# Shaping a minibinder for a plant alpha/beta hydrolase

The target is an alpha/beta hydrolase fold-3 domain-containing protein from Magnoliopsida.

Target sequence: MEFSAPAVAADDEVEFEFPPLFRAYRSGRVERFSGTDKVPPSLDPATGVDSKDAIIDPSTGVFARLYRPPATADGKKLPILFYIHGGGFCIESCATPLYHRHLNALSSLTPLLAVSIDYRLAPEHRLPAAYDDSLTALRWVFSHADPWLAQHGDFSRVFVAGDSAGANIAHHVALRAAAEGLAIKGLALIHPFFWGSVPVGSEPTEPDFRAPHDRFWKYIFPETEGMDDHRRNPVADGAPSLADLKCEQVLVTVAEKDLLRDRGTLYYEKLNESGWNGEAELFVSQEVGHVFHLFHPETELGKAKINLLVDFFRK

Starting binder sequence: VTPSELADLIDGLPDDRRAALRWFLFVQYNGVDPGDLSDDSDDISDDDLEDAYDALRRYVESAQRR

Computed backbone of the complex, before any changes:
Amino acid sequence: MEFSAPAVAADDEVEFEFPPLFRAYRSGRVERFSGTDKVPPSLDPATGVDSKDAIIDPSTGVFARLYRPPATADGKKLPILFYIHGGGFCIESCATPLYHRHLNALSSLTPLLAVSIDYRLAPEHRLPAAYDDSLTALRWVFSHADPWLAQHGDFSRVFVAGDSAGANIAHHVALRAAAEGLAIKGLALIHPFFWGSVPVGSEPTEPDFRAPHDRFWKYIFPETEGMDDHRRNPVADGAPSLADLKCEQVLVTVAEKDLLRDRGTLYYEKLNESGWNGEAELFVSQEVGHVFHLFHPETELGKAKINLLVDFFRK
Amino acid sequence: VTPSELADLIDGLPDDRRAALRWFLFVQYNGVDPGDLSDDSDDISDDDLEDAYDALRRYVESAQRR
């Protein structure tokens, strides 16, 4: 009889924490306390939307969940939505109930084909992994390799969107796509995570309030250029010009009670000042907070927000 | 779960972790400052309160098992 392997007996030292999201250990183990539940792809009985998972990159395990609405019989092709989930770069998945419900709804109501990507999370895969994975997935969309996209997708109407950290990634993917000649019709930045070393608007100015995210940023992005790195602060001095976006339409949405509101409005203002040759819209949801429409889609404000997004993706 | 119970869990954290939690709670729960939570407050919905409490409790319980 061989010995049964003993449990690893040594205490595993905590390396970093950002409560209540995660705790990282020196061994490389990560405990997450939110955004960990997954649901399988399915034919959704509430919407009739079908979904499947497709491997983007077998070497990393990056995949996407694709959403196909009930067939329209007329042979017309549908817009393609490339969606990037939020969660501070460190939690959530395209497969969590929150995002699965959201993409079923958007796919059904627009209608559209959606590609919801599952980029690698920090801290196991520190930035820039999430940005690189998301660009790899967008290239995969444009490769026409997926049968649902090839058969039903209108590649002249590819939209890129994301919420929170996913909106941050969406912006930077759109810039890199522009540089590579990948033609994006529109970009939707939903309650985007942007930040910076100098407070703007109504942001709290207290050093003790601001320091934890500076430490978090350095932890998840060790090679960062600092607290005004253009991936964190896209309007910082020395950042790539917002005029380098090549998409025709940008929608920025913010919520009145969201800590991140003023960074979203600043982005919108700077985009309009940049000389970018497209149309930008800013929408402010009143009396609500960060990504309320994901958590409370059935409220009047949640429905209005979803319809705003649907209208944008119909362009 | 009550706002006072959430506040008690928060008060049990070291200062640096409380500061990180303040940032998270401001982002996630409509700018609610945990230092202002009371049982008389309606600044946080019951569902959001329960979600915050569950996540924080899982975090605290994990530390105690070490």
């Amino acid at each position: 009889m061989e010995f049964s392997a003993p449990a690893v007996a040594a205490d595993d030292e905590v390396e970093f924490e950002f409560p209540p999201l995660f705790r990282a250990y020196r061994s490389g183990r990560v405990e997450r306390f939110s955004g960990t539940d997954k649901v399988p792809p399915s034919l959704d009985p509430a919407t009739g939307v079908d979904s499947k998972d497709a491997i983007i990159d077998p070497s990393t395990g990056v995949f996407a969940r694709l959403y196909r609405p009930p067939a329209t019989a007329d042979g017309k092709k549908l817009p393609i939505l490339f969606y990037i989930h939020g969660g501070g770069f460190c939690i959530e998945s395209c497969a969590t109930p929150l995002y699965h419900r959201h993409l079923n709804a958007l796919s059904s109501l627009t209608p559209l084909l959606a590609v919801s990507i599952d980029y690698r999370l920090a801290p196991e895969h520190r930035l820039p992994a999430a940005y690189d994975d998301s660009l790899t997935a967008l290239r995969w969309v444009f490769s026409h390799a997926d049968p649902w996209l090839a058969q039903h997708g209108d590649f002249s109407r590819v939209f890129v969107a994301g919420d929170s950290a996913g909106a941050n990634i969406a912006h930077h993917v759109a810039l890199r796509a522009a540089a590579e000649g990948l033609a994006i019709k529109g970009l939707a930045l939903i309650h985007p995570f942007f930040w910076g070393s100098v407070p703007v608007g109504s942001e709290p100015t207290e050093p003790d309030f601001r320091a934890p995210h500076d430490r978090f940023w350095k932890y998840i992005f060790p090679e960062t250029e600092g607290m005004d790195d253009h991936r964190r602060n896209p309007v910082a001095d020395g950042a790539p010009s917002l005029a380098d976006l090549k998409c025709e339409q940008v929608l920025v949405t913010v919520a009145e009670k969201d800590l991140l509101r003023d960074r979203g409005t600043l982005y919108y203002e700077k985009l309009n000042e940049s000389g970018w040759n497209g149309e930008a819209e800013l929408f402010v949801s009143q009396e609500v907070g960060h990504v309320f429409h994901l958590f409370h889609p059935e409220t009047e404000l949640g429905k209005a927000k979803i319809n705003l997004l649907v209208d944008f993706f119909r362009k | 779960v009550t706002p006072s119970e959430l506040a008690d869990l928060i008060d049990g954290l070291p200062d640096d972790r409380r500061a990180a939690l303040r940032w998270f709670l401001f982002v996630q729960y409509n700018g609610v400052d945990p230092g202002d939570l009371s049982d008389d407050s309606d600044d946080i919905s019951d569902d959001d309160l329960e979600d915050a409490y569950d996540a924080l409790r899982r975090y605290v319980e994990s530390a105690q098992r070490r």

Every structure and binding effect described here comes from computation, not measurement.

## Around the target's E17, P19 and R23

What does R17L do to the starting design, our first baseline? R17, in the binder's helix 2, forms a salt bridge with target E17 and lies against E17 and P19. The prediction puts the two designs about level. Leucine touches the same residues without the charge pairing, which suggests that nonpolar contact is enough in this setting. The baseline keeps R17.

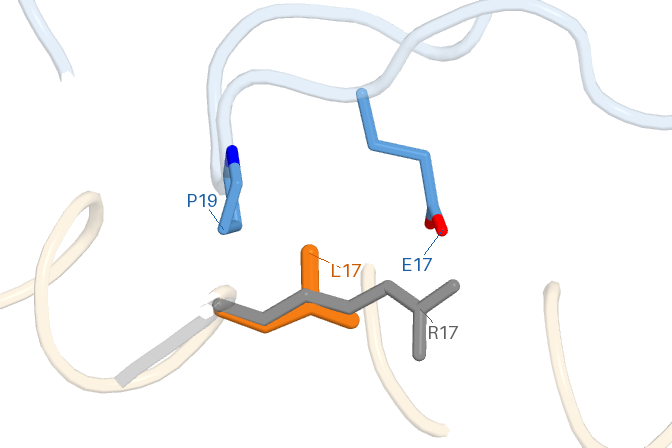
R17L beside target E17 and P19, with the old side chain in gray, the new one in orange and target residues in blue. Throughout, dashed lines are the polar contacts of just the one model drawn; the text counts only contacts that most of the models share.

How does A20M+Y59Q+S62E fare? A20, in helix 2, rests on target F18 and P19. In helix 3, Y59 hydrogen-bonds to target E17 and R23 and contacts P19 and F33, while S62 hydrogen-bonds to target R23 and E31 and also touches F33. This design comes out far behind in the prediction, with no reliable placement on the target. Losing the tyrosine ring or putting an acid near E31 could hurt, but the replacements cannot be judged separately.

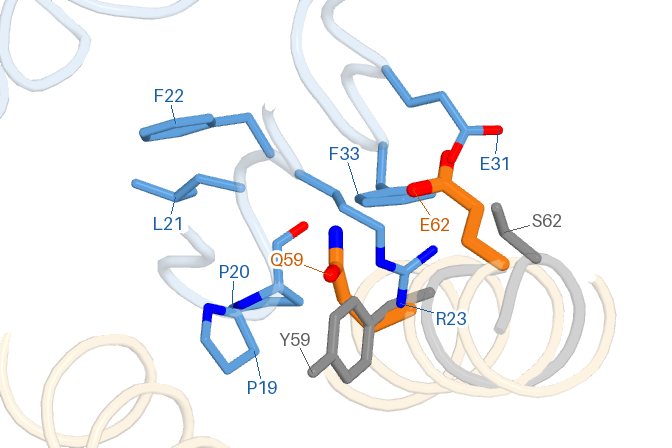
Y59Q and S62E laid onto the earlier design's pose, near target P19, R23, E31 and F33.

What about A20E alone, where alanine meets target F18 and P19? It comes out neither ahead nor behind in the prediction. Glutamate keeps those contacts, reaches target P212 and forms a salt bridge with R215. The cost of taking a charged group partly out of water may cancel that gain. A20 stays.

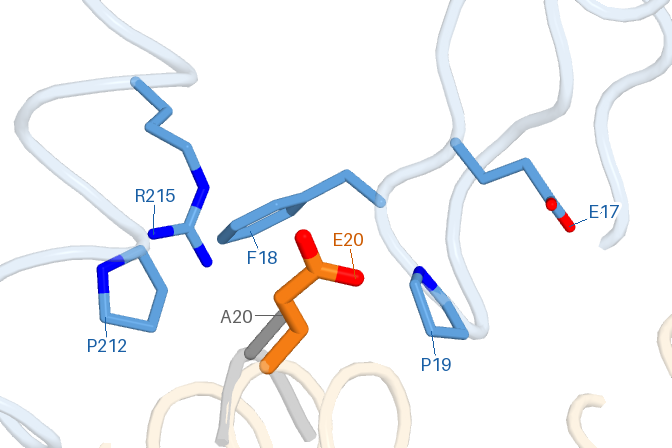
A20E among target F18, P19, P212 and R215.

Does A63P matter, near the end of helix 3, where alanine only grazes target R23? The predicted result is essentially a tie. The proline's backbone hydrogen-bonds to target Y25, and binder Q64 now meets target V14 and R23. Proline usually disrupts helices, but so near the chain's end there may be little to disrupt. The baseline is unchanged.

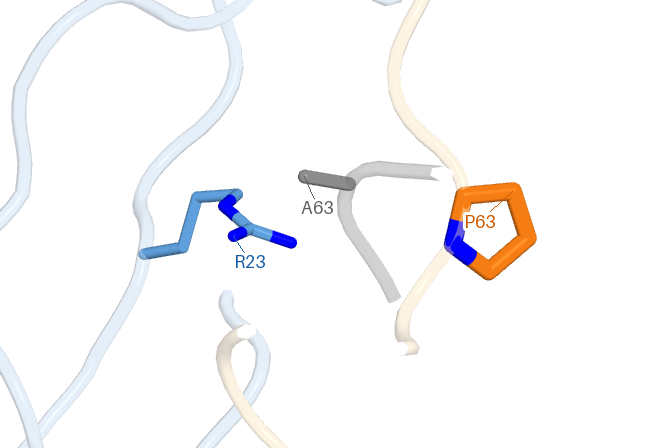
A63P next to target R23.

## The aromatic patch around target F209

What happens with W23F+F26A+Q28R, all in helix 2? W23 sits against target F18, F209, H213 and L259, F26 against F209, and Q28 against F295. The design comes out ahead in the prediction and becomes the baseline.

Binder F23 trades target F18 for W195 and keeps the other contacts. A26 touches both F209 and L259, R28 stays on F295, and the neighboring V27 gains target L260. Smaller side chains may let the helix settle more snugly on this hydrophobic surface, though no single replacement can take the credit.

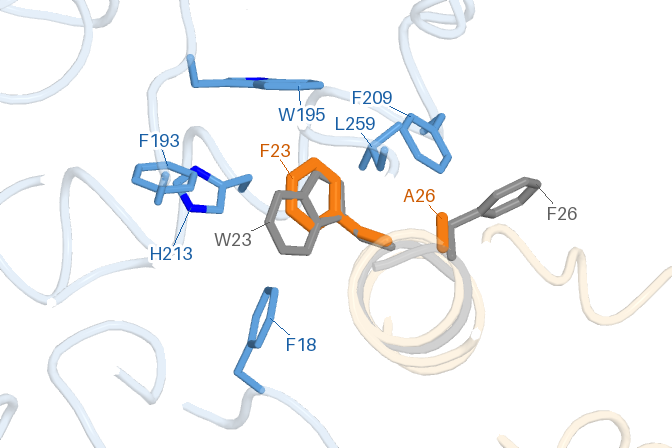
W23F and F26A with target F18, W195, F209, H213 and L259.

And F23S, which removes the ring lying against target W195, F209, H213 and L259? Here the prediction leaves the design behind the baseline. Serine still touches F209 and hydrogen-bonds to H213, but loses W195 and L259. Binder A26 also loses F209, and V27 loses L260. A small polar group seems a poor substitute for a ring that fills the patch, so F23 remains.

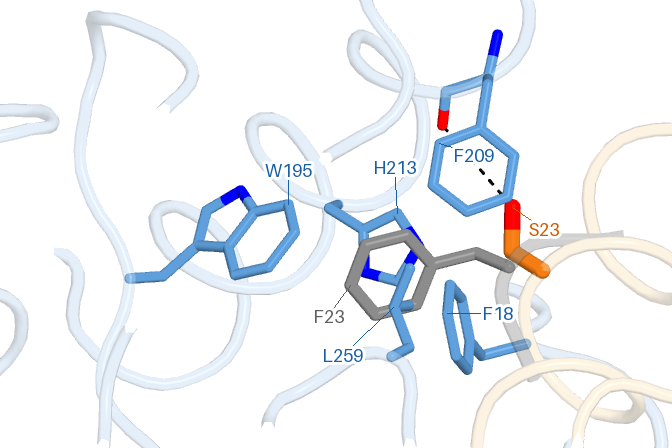
F23S facing target W195, F209, H213 and L259.

## Helix 3 beside target F33

How does Y59W compare, given that the tyrosine hydrogen-bonds to target E17 and lies against P19, R23 and F33? It comes out behind in the prediction. Tryptophan preserves the packing and adds target P20, but the hydrogen bond to E17 disappears. Extra surface apparently cannot make up for the well-placed hydroxyl.

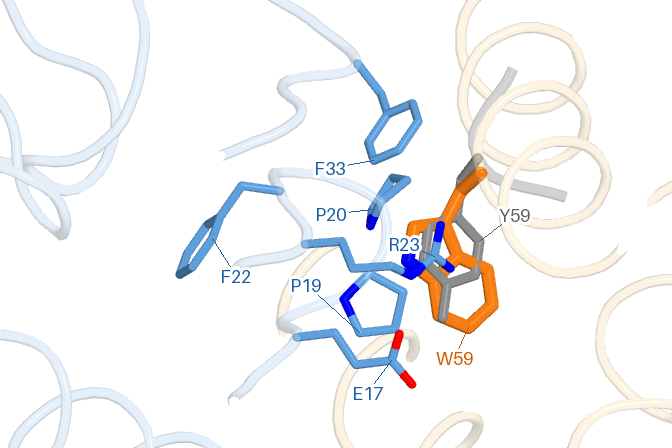
Y59W among target E17, P19, P20, R23 and F33.

Could Y59K put a positive charge to use where the tyrosine bonds to target E17? In the prediction it falls far behind, and no dependable bound arrangement emerges. Lysine could in principle pair with glutamate, but it has no flat face to offer P19 and F33. Together, these two designs suggest that both ring and hydroxyl matter, and Y59 stays.

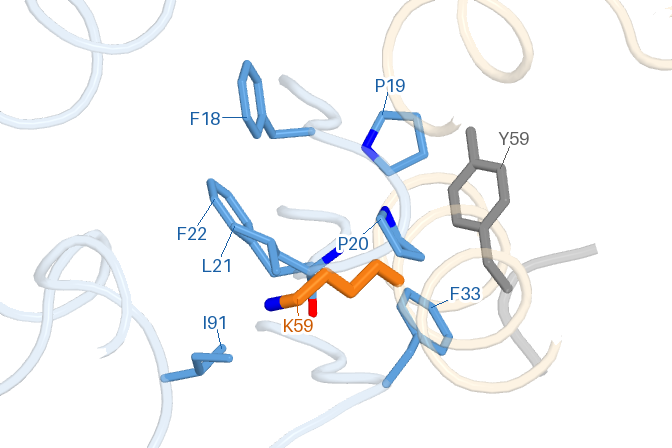
Y59K laid onto the earlier design's pose, near target P19, P20, L21 and F33.

What does R58F bring, where arginine rests on target F33 and hydrogen-bonds to its backbone? The design comes out behind in the prediction. Phenylalanine still touches F33 but cannot donate that bond. Binder Y59 also loses its backbone bond to target R23, and binder R66 ends up near R23, a like charge. The poorer polar interactions probably explain the drop, and R58 is retained.

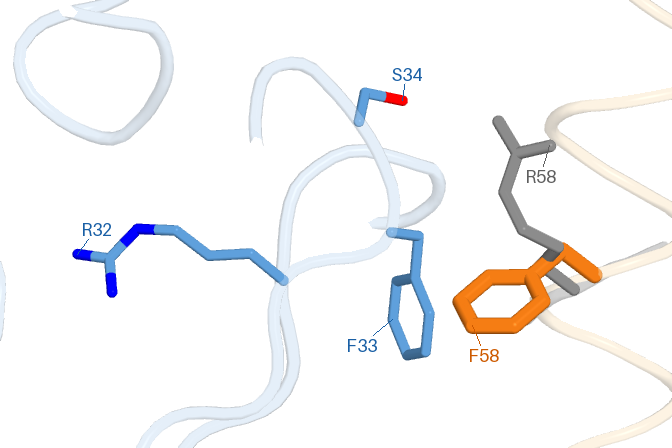
R58F beside target R32, F33 and S34.

## Along the contact faces of both helices

What follows from V27K, in helix 2, where valine nestles against target L259, L260 and H290? The prediction puts this design far behind and cannot place it with confidence. A long, charged side chain is likely hard to accommodate between leucines, where compact valine fits without needing water or a counter-charge. The baseline keeps V27.

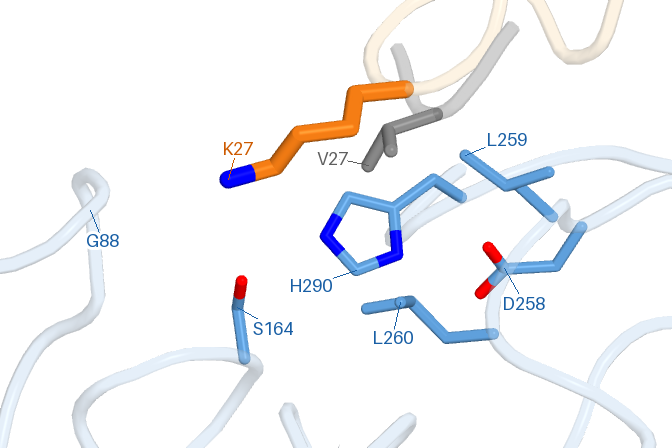
V27K near target D258, L259, L260 and H290.

Does A63Y change anything, at the helix 3 position that just brushes target R23? This design comes out far ahead in the prediction, and Y63 joins the baseline.

Tyrosine itself makes no more than glancing contact with R23, so its own contacts do not explain the gain. The differences lie elsewhere: binder A19 meets target P212, binder L21 meets P19, and A26 forms a backbone hydrogen bond with target L259, while some other contacts are lost. A subtle shift in how the whole binder sits is one possible cause.

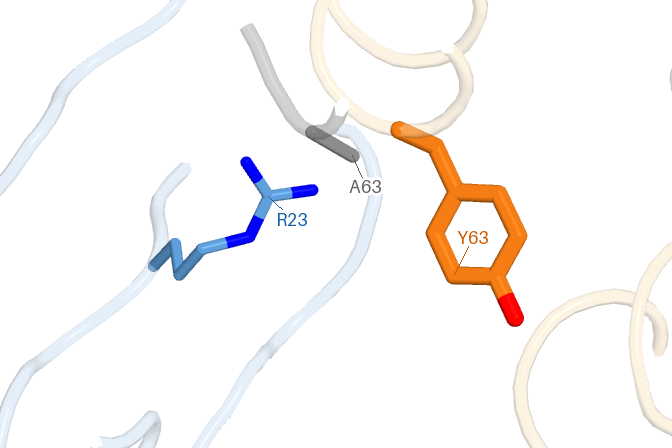
A63Y next to target R23.

Where does A20I land, now that this helix 2 alanine sits between target P19 and P212? It lands far behind in the prediction, without a credible docked position. Glutamate was tolerated on an earlier baseline, so size alone is an unlikely explanation. Isoleucine branches right beside the backbone and may crowd a gap that a flexible chain can reach out of, or the gap may have narrowed since. A20 is kept.

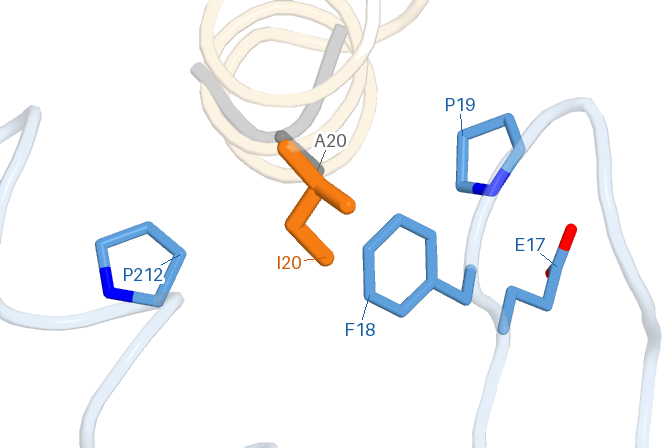
A20I with target E17, F18, P19 and P212.

What is the effect of R28Q+R58V+Y59L? R28 hydrogen-bonds to the backbone of target H290 and leans on F295. R58 bonds to the backbone of target F33, and Y59 bonds to E17 while touching P19, P20 and F33. The combination comes out far behind in the prediction, its binding mode unresolved, and none of it carries forward. Valine and leucine cannot make side-chain hydrogen bonds, which fits the earlier losses at 58 and 59, but each replacement's share is unknown.

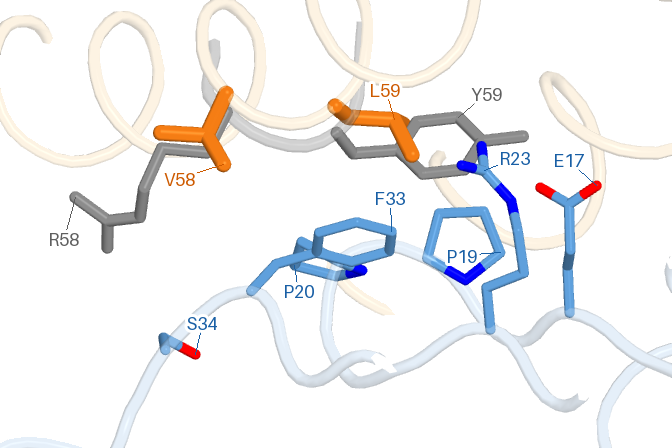
Y59L and R58V near target E17, P19, P20, R23, F33 and S34.

## Near the target's P19, P20 and P212

How does A55Y perform, at a helix 3 alanine that touches only target P20? The prediction places it ahead, making it the new baseline. Tyrosine keeps P20 and extends to target S34 and F295, probably filling space that alanine leaves empty. Binder R28 also gains packing against target H290 and N30 against D258, although Y29 loses V288 and G289.

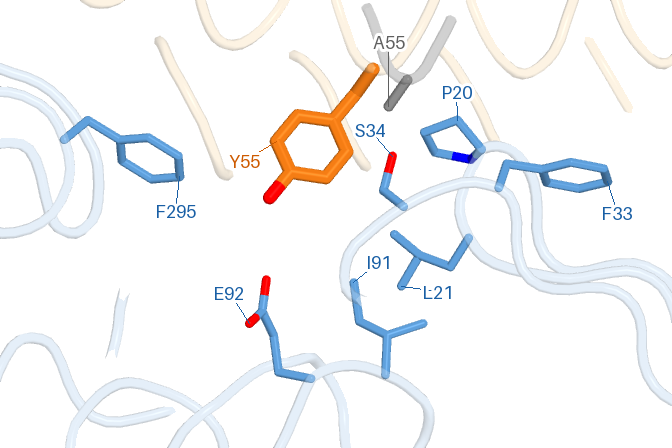
A55Y among target P20, F33, S34 and F295.

What does R17L do on this baseline, where arginine still pairs with target E17 and touches P19? This time it comes out far behind in the prediction. Leucine again contacts E17 and P19 without a salt bridge, but now binder A19 loses target P212, Y29 loses K257, and D48 loses its bond to the G289 backbone. The current pose may depend on the salt bridge more than the starting one does, so a neutral replacement need not stay neutral as a design changes. R17 remains.

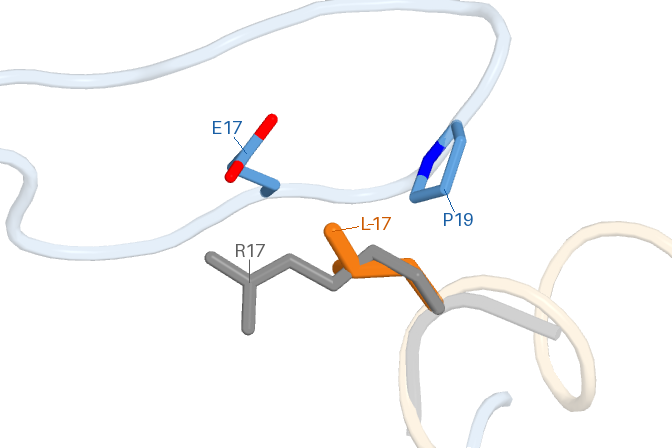
R17L beside target E17 and P19 in the design carrying Y55 and Y63.

What about A19N, where the helix 2 alanine rests on target P212? The predicted outcome leaves it far behind the baseline. Asparagine touches target D208 instead, and farther away binder R28 and D48 lose their bonds to the backbone of target H290 and G289. Larger, more polar and less comfortable in a helix, asparagine may nudge the binder out of position. A19 stays.

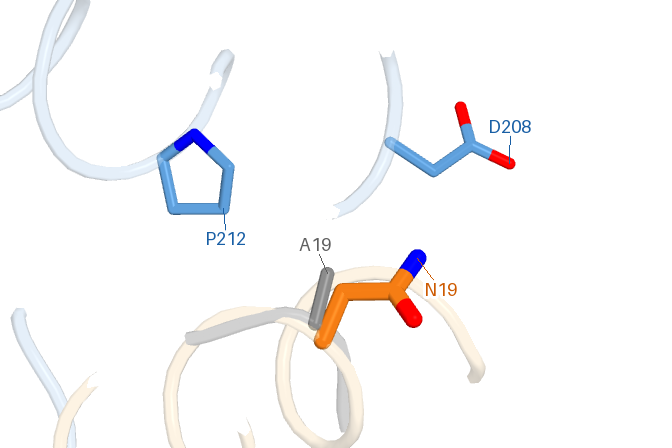
A19N near target D208 and P212.

## What this target wants from a binder

The best design overall carries W23F+F26A+Q28R+A55Y+A63Y. It comes out far ahead of the start in the prediction, with a confidently modelled interface.

Final binder sequence: VTPSELADLIDGLPDDRRAALRFFLAVRYNGVDPGDLSDDSDDISDDDLEDAYDYLRRYVESYQRR

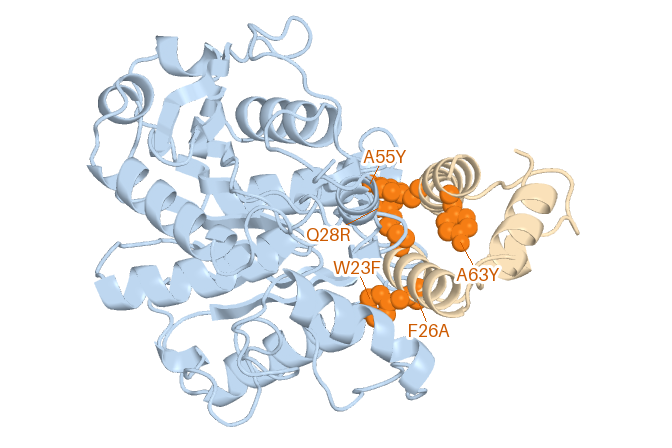
The final complex, with the target in pale blue, the binder in pale orange and side chains that differ from the start as orange spheres.

On helix 2, the predictions favor an aromatic ring at 23 against target W195, F209, H213 and L259, and a compact hydrophobic residue at 27 against L259 and L260. Alanine suits 19 and 20, close to the target's prolines, and arginine at 17 pairs with target E17. A26 and R28 lie against target L259 and H290, though their benefit is seen only together with F23.

On helix 3, the predictions favor tyrosine at 55 to span target P20, S34 and F295, arginine at 58 beside F33, and tyrosine at 59 to combine ring packing with a hydrogen bond to E17. Tyrosine at 63 brings a large predicted gain for reasons that remain unclear.

They argue against asparagine at 19, isoleucine at 20, serine at 23, lysine at 27, phenylalanine at 58, and tryptophan or lysine at 59, as well as leucine at 17 in the final design. Overall, the modelled interface rewards side chains sized to their nonpolar surroundings, with the polar links to target E17 left intact.